# Shaping a nanobody against a Shewanella toxin

The target, a Shewanella RelE/ParE family toxin: MIDLNTVISDVAIWTLEDIESFYTPYIGADRAADLTESLLRDTVSAIEEDPERYRFSARLADKGVRLRERITPDGQFTAIYDFDGETIEVLLFMSTKQDIESLLHRYMIVK

The starting nanobody: QVQLVETGGGLVQPGGSLRLSCAASGFNFRFYPMGWARQVPGKGLEWVSYIDVMGNTYYQDSVKGRFTISRDNAKSTVYLQMNSLKPEDTAVYYCATLQILSPDDPTAKSWGQGTQVTVSS

Predicted structure:
């Protein structure tokens, strides 16, 4: 593993902020911020370890979109990313119960 | 509104040290790579150092071993510890939020106002 670039897209940051805002009334601002910071750092670390380990999303493949997805070990969050052999681009974060197609459409990633 | 405010510049003798601070507000600081650039008289703007969201640090060759970048996400602050200062380090130092497209090519999204560092006898 040599010279990988990881880019966190603006949409990925916005979706982290959405997750944080959703959890804040339930677990408090400090714990919600810890959650999203850990989610970002753990996601980047896992993808950088082996960017090709995680499979393409089957739901997005049905729509002609080739993006990879990583589900957190606790099963609660998914990161959508792309890897071109040199650069990892983290495109969004979501709860695994969210409609991925609606989320991508909302943020104008796909139509 | 993104705001970056640099402090800690000043006049120092060769071989001296300074610590620059950059206080950030108006955005989720912990999600963004941060960096320092400097405007050297007569040479234009050049990158000095940056730190990514994972805490990895990068330095231009002329400052490696002398300068240390760090960040404190709890305080939304990035620092540049400058040791063994030389007259050629004289510049206005700017803090920036970055988009890193490659290790060699950070692109600034926002800039601070700058702080003057002067290294002179």
């Amino acid at each position: 593993m040599i010279d990988l670039n990881t880019v966190i897209s603006d949409v990925a940051i916005w979706t982290l902020e959405d997750i944080e805002s959703f959890y804040t009334p339930y677990i408090g601002a400090d714990r919600a911020a810890d959650l999203t910071e850990s989610l970002l750092r753990d996601t980047v670390s896992a993808i950088e370890e082996d960017p090709e380990r995680y499979r393409f999303s089957a739901r997005l493949a049905d729509k002609g979109v080739r993006l990879r997805e990583r589900i957190t070990p606790d099963g609660q969050f998914t990161a959508i990313y792309d890897f071109d052999g040199e650069t990892i681009e983290v495109l969004l974060f979501m709860s695994t119960k969210q409609d991925i197609e609606s989320l991508l459409h909302r943020y104008m990633i796909v139509k | 509104q993104v705001q970056l405010v640099e402090t800690g510049g000043g006049l120092v003798q060769p071989g001296g040290s300074l610590r620059l601070s950059c206080a950030a507000s108006g955005f989720n600081f912990r999600f963004y790579p941060m960096g320092w650039a400097r405007q050297v008289p007569g040479k234009g703007l050049e990158w000095v150092s940056y730190i990514d969201v994972m805490g990895n640090t990068y330095y231009q060759d002329s400052v490696k071993g002398r300068f240390t970048i760090s960040r404190d996400n709890a305080k939304s602050t990035v620092y540049l510890q400058m040791n063994s200062l030389k007259p050629e380090d004289t510049a206005v130092y700017y803090c920036a939020t970055l988009q890193i497209l490659s290790p060699d090519d950070p692109t600034a999204k926002s800039w601070g106002q700058g702080t003057q560092v002067t290294v002179s006898s």

The target's site spans strand residues Asn5 to Ile8, Thr87 and Glu89, and helical surfaces between Asp10 and Glu48. Numbering is sequential along each chain, not by antibody convention. All structures and outcomes here are inferred from a model's predictions, not measured.

Substituted residues always belong to the binder, and the residues they touch to the target. Each variant is built on and compared with the current lead, initially the starting nanobody.

## The three binding loops

Put phenylalanine in place of Tyr32 (CDR1), which rests on Ile13, and leucine in place of Ile100 (CDR3), which grazes Val7. Is predicted binding stronger or weaker? Much weaker. The model finds no reliable pose, leaving the cost of these mild changes unexplained.

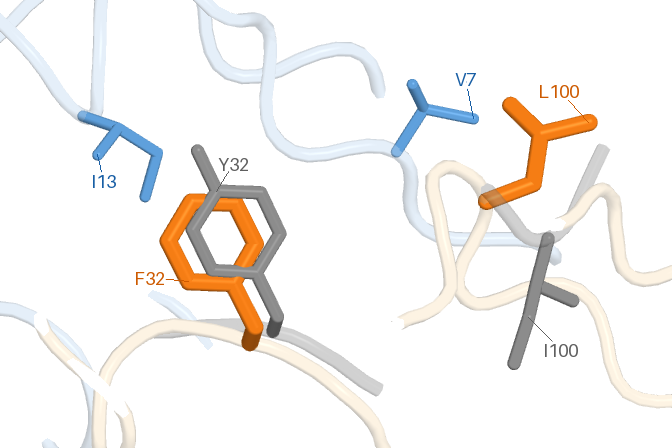
Phe32 and Leu100 with target Val7 and Ile13; close-ups show old side chains gray, new ones orange and target residues blue. In every panel, a dashed line is a polar contact in that particular model; the text follows the consensus of the predictions, so the two can differ.

Try histidine in place of both Met54 (CDR2), which lies against Arg41, Val44 and Ser45, and Ser102 (CDR3), which brushes Asn5. Gain, loss or wash? A large predicted loss, with no dependable pose. A polar ring may fit poorly beside the target's Val44.

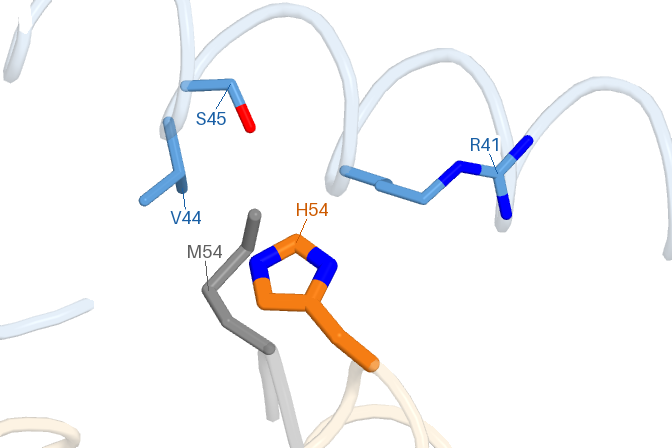
His54 with target Arg41, Val44 and Ser45.

In CDR1, Arg30 pairs with Glu20 and touches Ala33, Thr36 and Glu37, while Phe31 nestles among Ile13, Leu16, Thr36 and Leu40. The backbone of Val53 (CDR2) hydrogen-bonds to Arg41, and Pro103 (CDR3) rests on Asn5. Would valine, isoleucine, tryptophan and leucine, respectively, disrupt binding? Yes, severely, the model predicts. Placement becomes uncertain, plausibly because a salt bridge and aromatic packing go together.

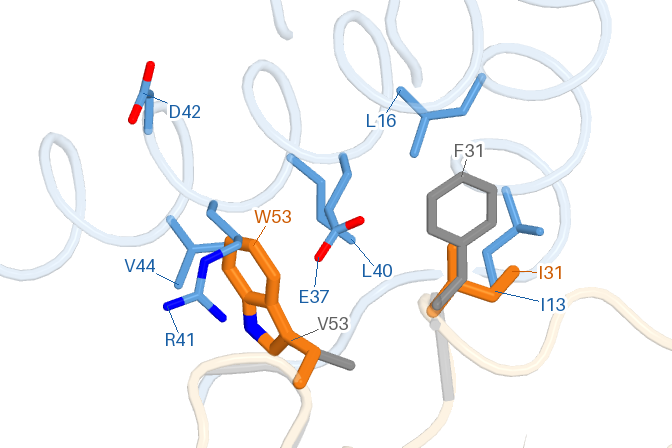
Ile31 and Trp53 laid onto the lead's pose, near target Ile13, Leu16, Leu40 and Arg41.

With proline in place of Asn28 (CDR1), which hydrogen-bonds to Glu17, methionine for Phe31, phenylalanine for Tyr32 and glycine for Ser102, would the binder hold more firmly? No, far less firmly in the prediction, which settles on no pose. Proline cannot donate that hydrogen bond, though any of the substitutions could contribute.

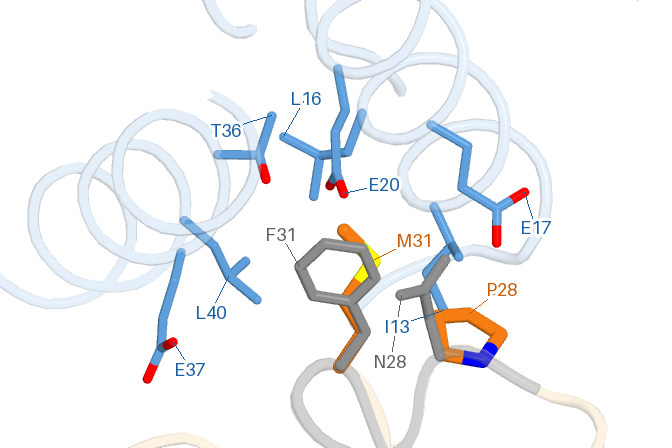
Met31 and Pro28 laid onto the lead's pose, near target Ile13, Glu17 and Leu40.

Do histidine in place of Phe31 and isoleucine in place of Met54, both at packing positions, make a weaker binder? Yes, a far weaker one is predicted, without a trustworthy pose. Histidine keeps a ring but may be too polar for the target's Ile13, Leu16 and Leu40.

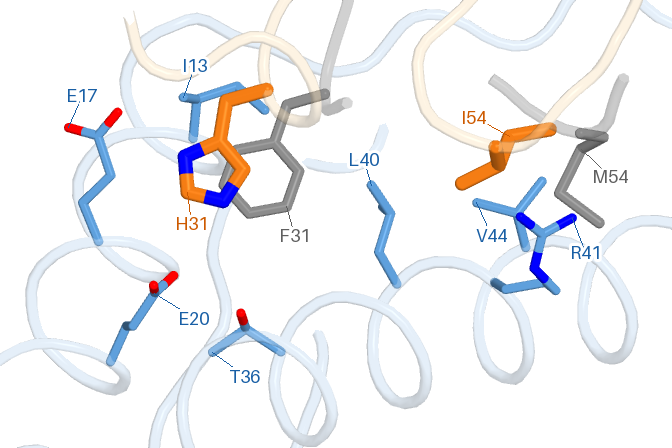
His31 and Ile54 with target Ile13, Leu40, Arg41 and Val44.

In CDR3, Leu101 makes a backbone hydrogen bond to Asn5, and Lys109 pairs with Asp10. Make them glutamine and histidine, with isoleucine in place of Arg30 and glutamate in place of Phe31. Stronger or weaker? Predicted binding is much weaker, and the pose unresolved. Removing two salt bridges and pushing an acid into a greasy patch probably both hurt.

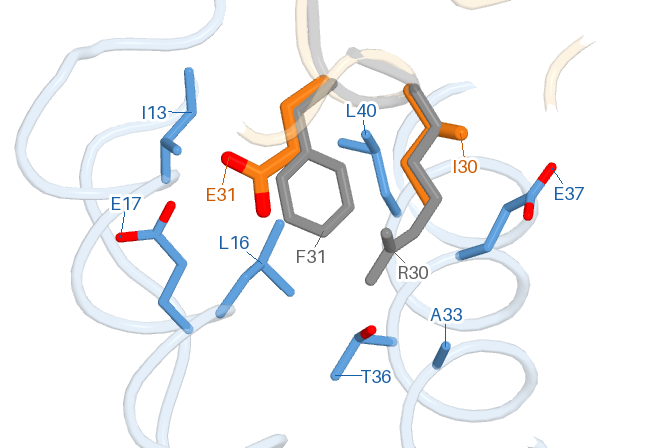
Glu31 and Ile30 laid onto the lead's pose, near target Leu16, Glu37 and Leu40.

## Around the target's Arg41 and first strand

Take serine in place of Gly55 (CDR2), which skims Arg41, and glycine in place of Pro103, against Asn5. Gain, loss or wash? A predicted loss. Ser55 makes no lasting contact and Gly103 only brushes Asn5. Binder Arg30 gains a salt bridge to Glu37, but Val53 loses its bond to Arg41, framework Asn73 its bond to Glu37, and Met54 its contact with Ser45. Changed loop flexibility may be responsible.

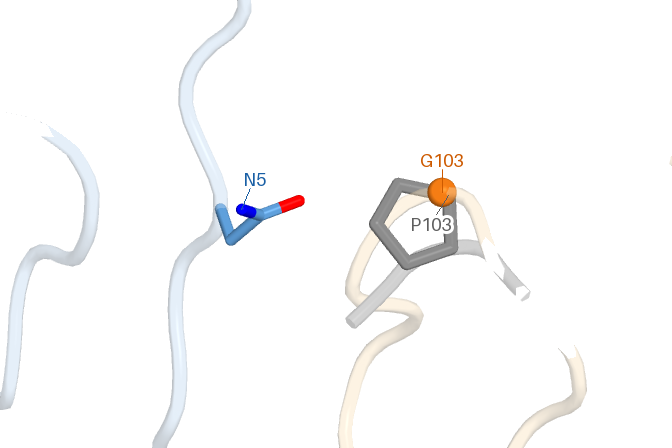
Gly103 with target Asn5.

Would histidine in place of Tyr32, on Ile13, and glutamate in place of Leu101, bonded to Asn5, disrupt binding? Yes, predicted binding falls. Neither newcomer keeps a steady contact, suggesting that these polar replacements fit their surroundings poorly.

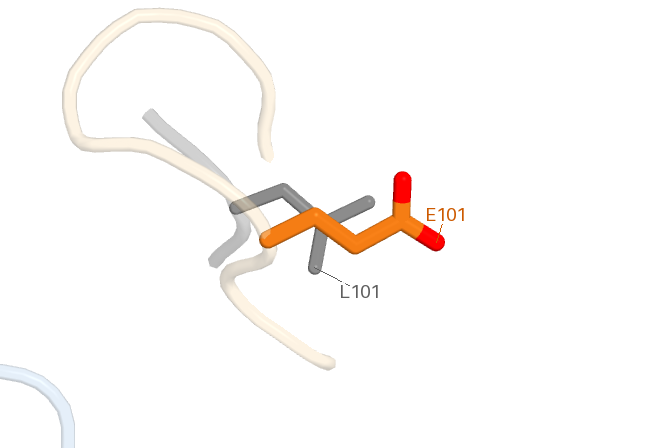
Glu101, with the earlier binder laid onto the new pose and no target residue close enough to draw.

With tryptophan in place of Tyr32 and glycine in place of Ser102, beside Ile13 and Asn5 respectively, is the hold firmer? No, it is predicted to loosen, and no clear pose emerges. The larger ring may crowd the site, or glycine may slacken CDR3.

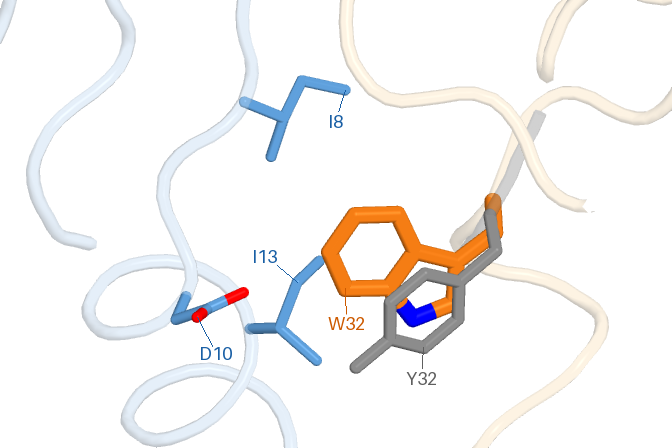
Trp32 with target Ile8, Asp10 and Ile13.

Gly55 and Ile100 only graze Arg41 and Val7. Do aspartate and valine in their respective places make a weaker binder? No, a stronger one in the model, and both carry forward into a new lead. Asp55 forms a salt bridge with Arg41, while Val100 still just brushes Val7. The charge pair is the likelier explanation, though neither substitution is tested alone.

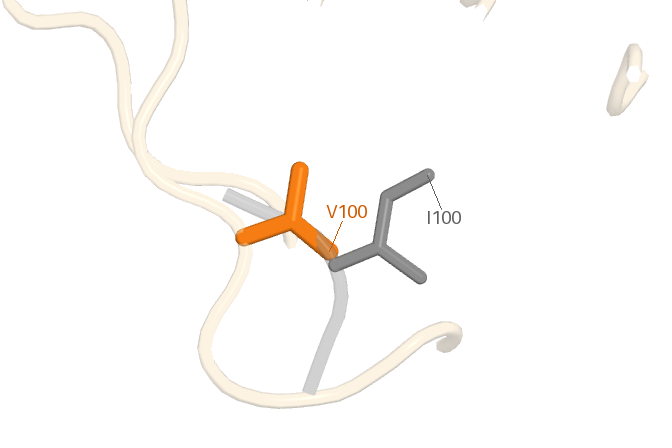
Val100, with no target residue close enough to draw.

Next come threonine in place of Asn28, bonded to Glu17; isoleucine for Met54, on Arg41 and Val44; valine for Leu98 (CDR3), without steady contact; and tyrosine for Leu101, now only skimming Asn5 and Val7. Stronger or weaker? Predicted binding is stronger, and all four join the current lead.

Thr28 keeps the Glu17 bond, and Ile54 also reaches Ser45. Tyr101 lies against Val7 and makes a backbone hydrogen bond to Thr87, while binder Gln99 also settles on Val7. Better coverage of the strands may outweigh binder Asp52 drawing near the like-charged Glu48. Ile54's success in this company also points toward His31 as the problem in their earlier pairing.

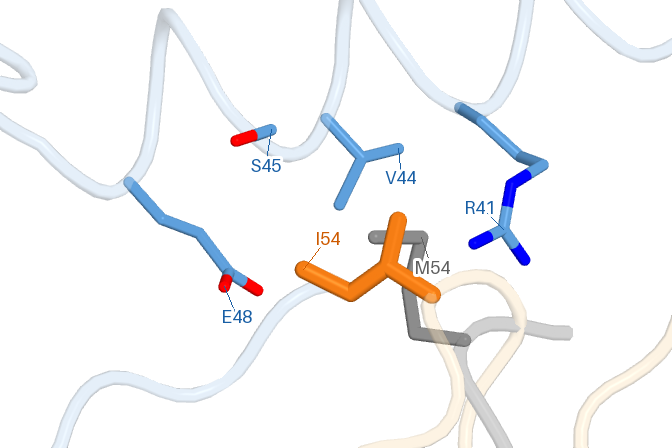
Ile54 with target Arg41, Val44, Ser45 and Glu48.

## The hydrophobic patch and its edges

Consider tyrosine in place of Phe31, in its hydrophobic patch, and aspartate in place of both Val53, now against Ile8 and Leu40, and Tyr101, on Val7. Gain, loss or wash? A large predicted loss, with no credible pose. Each substitution adds polarity against nonpolar side chains, which is probably costly.

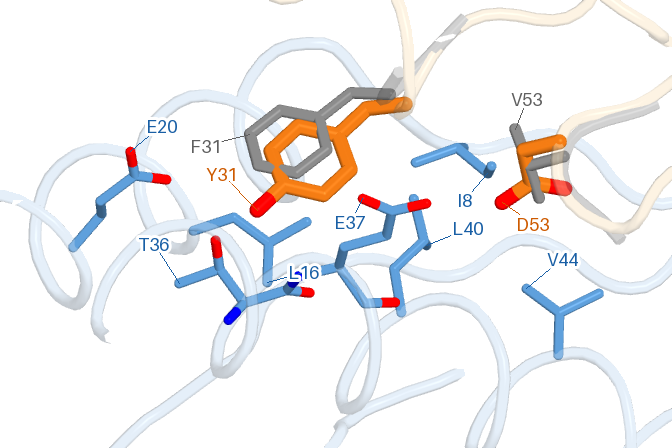
Tyr31 and Asp53 laid onto the lead's pose, near target Ile8, Leu16 and Leu40.

Put phenylalanine in place of Tyr32, on Ile13; glutamate for Asp55, paired with Arg41; arginine for Val100, skimming Asn5 to Val7; and histidine for Tyr101, on Val7 and Thr87. Would this disrupt binding? Yes, badly, by prediction. Phe32 and Glu55 preserve their contacts, Arg100 hydrogen-bonds to Asn5 and the Leu4 backbone, and His101 makes a backbone bond to Asn5. But position 101 lets go of Val7 and Thr87, and binder Arg30 loses its bond to Thr36. The new bonds apparently cannot compensate.

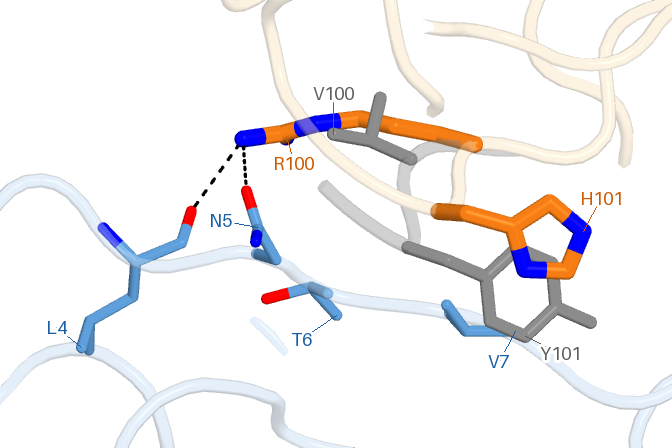
Arg100 and His101 with target Leu4, Asn5, Thr6 and Val7.

Arg30, Phe31 and Tyr32 together span the target's helices. Would proline, tyrosine and glutamate in their respective places hold more firmly? No, predicted binding drops sharply and the pose is undetermined. Losing the Glu20 salt bridge while adding an acid near Ile13 is a plausible cause.

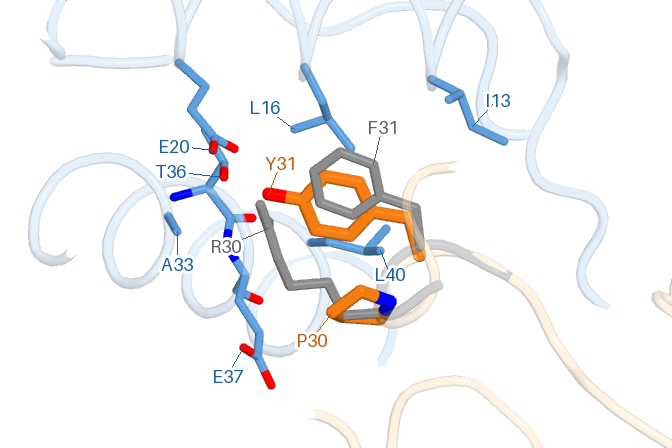
Tyr31 and Pro30 laid onto the lead's pose, near target Leu16, Glu20 and Thr36.

Try isoleucine in place of Val53, which touches Ile8, Leu40 and Arg41; glutamine for Asp55, paired with Arg41; arginine for Asn56 (CDR2), grazing Glu48; and serine for Pro103, on Asn5. Is this a weaker binder? Yes, far weaker in the model. Arg56 pairs with Glu48 and Ile53 rests on Leu40 and Val44, but positions 53 and 55 both lose their bonds to Arg41. Ser103 only brushes Asn5, and binder Ile54 and Gln99 slip off Val44 and Val7. One new salt bridge seems insufficient to cover these losses.

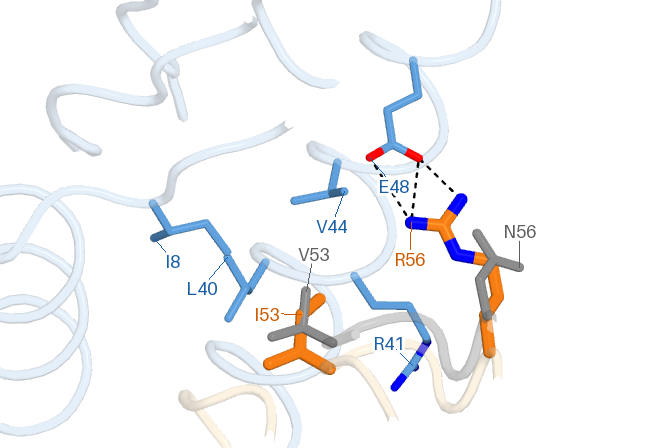
Ile53 and Arg56 with target Leu40, Arg41, Val44 and Glu48.

## Glu17, Asp10 and the strands

With tyrosine in place of Thr28, bonded to Glu17, and histidine in place of Val100, skimming Asn5 to Val7, is binding stronger or weaker? Much weaker, the model predicts. Tyr28 touches Glu17 without the hydrogen bond, and His100 adds no contact. Binder Gln99 leaves Val7 and Tyr101 loses its Thr87 bond, so added bulk may be displacing CDR3.

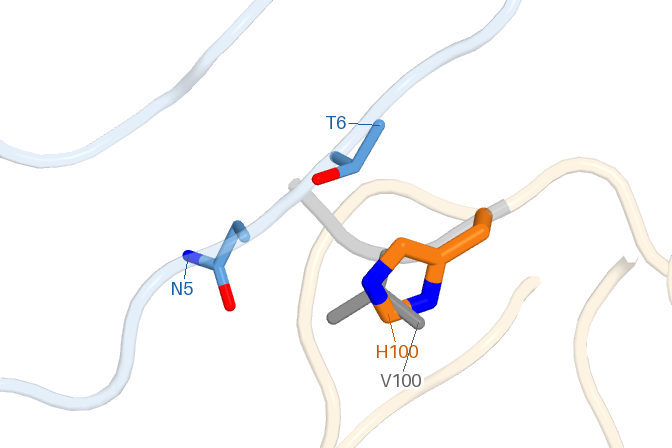
His100 with target Asn5 and Thr6.

Gln99 rests on Val7 and hydrogen-bonds to the Ile8 backbone, while Pro33 (CDR1) and Pro106 (CDR3) make no steady contact. Substitute lysine, alanine and isoleucine, respectively. Gain, loss or wash? A predicted gain, and all three enter the current lead. Lys99 keeps both contacts and adds a salt bridge to Asp10, a likely benefit. Ala33 and Ile106 stay off the target but could influence loop shape.

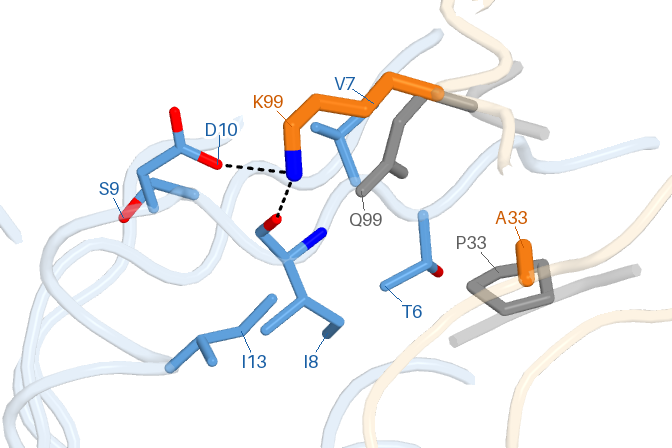
Lys99 and Ala33 with target Val7, Ile8, Asp10 and Ile13.

Take serine in place of Thr28, bonded to Glu17; valine for Phe31, in the hydrophobic patch; glutamate for Asp52 (CDR2), near Glu48; and leucine for Pro103, now just brushing Asn5. Would these disrupt binding? Yes, the predicted loss is large, with no reliable pose. Valine may underfill the patch, and glutamate retains the unfavorable charge.

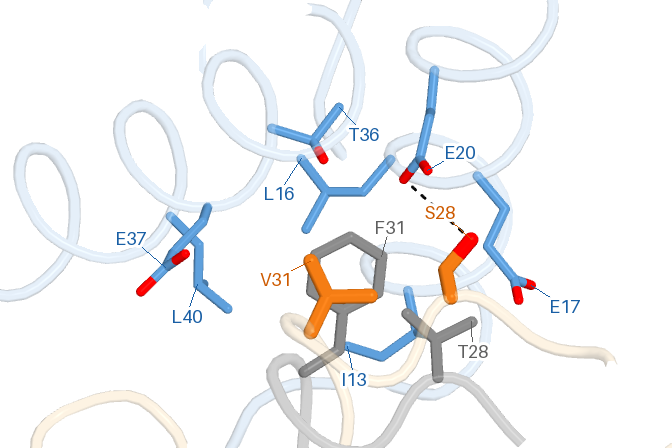
Val31 and Ser28 laid onto the lead's pose, near target Ile13, Leu16, Glu17 and Leu40.

## What the target asks of a binder

The best design carries Thr28, Ala33, Ile54, Asp55, Val98, Lys99, Val100, Tyr101 and Ile106. It is predicted to bind far better than the starting nanobody, with a confidently modelled interface.

Its sequence: QVQLVETGGGLVQPGGSLRLSCAASGFTFRFYAMGWARQVPGKGLEWVSYIDVIDNTYYQDSVKGRFTISRDNAKSTVYLQMNSLKPEDTAVYYCATVKVYSPDDITAKSWGQGTQVTVSS

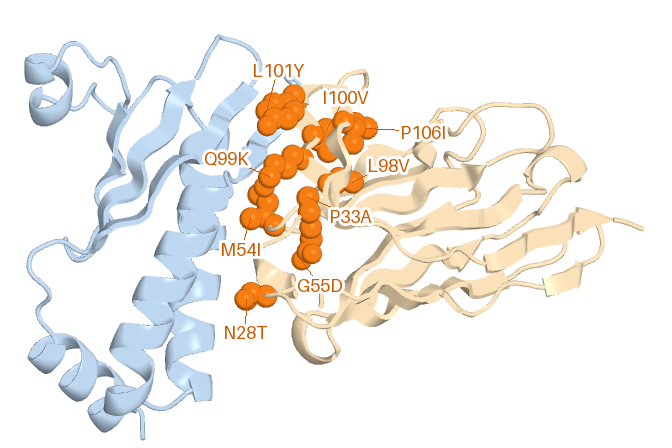
The final complex, with the target pale blue, the binder pale orange and side chains that differ from the start as orange spheres.

The predictions favor a hydrophobic core: binder Phe31 among the target's Ile13, Leu16 and Leu40, Tyr32 on Ile13, Val53 on Leu40 and Ile54 on Val44. Every variant replacing Phe31 fares far worse, although each also changes something else.

Around that core, they favor complementary charges, with binder Arg30 facing Glu20, Asp55 facing Arg41 and Lys99 facing Asp10, plus a small hydrogen-bond donor at 28 for Glu17. Along the target's strands, they favor a compact residue at 100 and tyrosine at 101, covering Val7 with backbone bonds to Asn5 and Thr87.

They disfavor polar or charged groups against the hydrophobic patch, extra bulk at 100, and new contacts bought at the expense of those to Arg41, Val7 or Thr87. Because substitutions always come in groups, these preferences remain inferences about individual positions.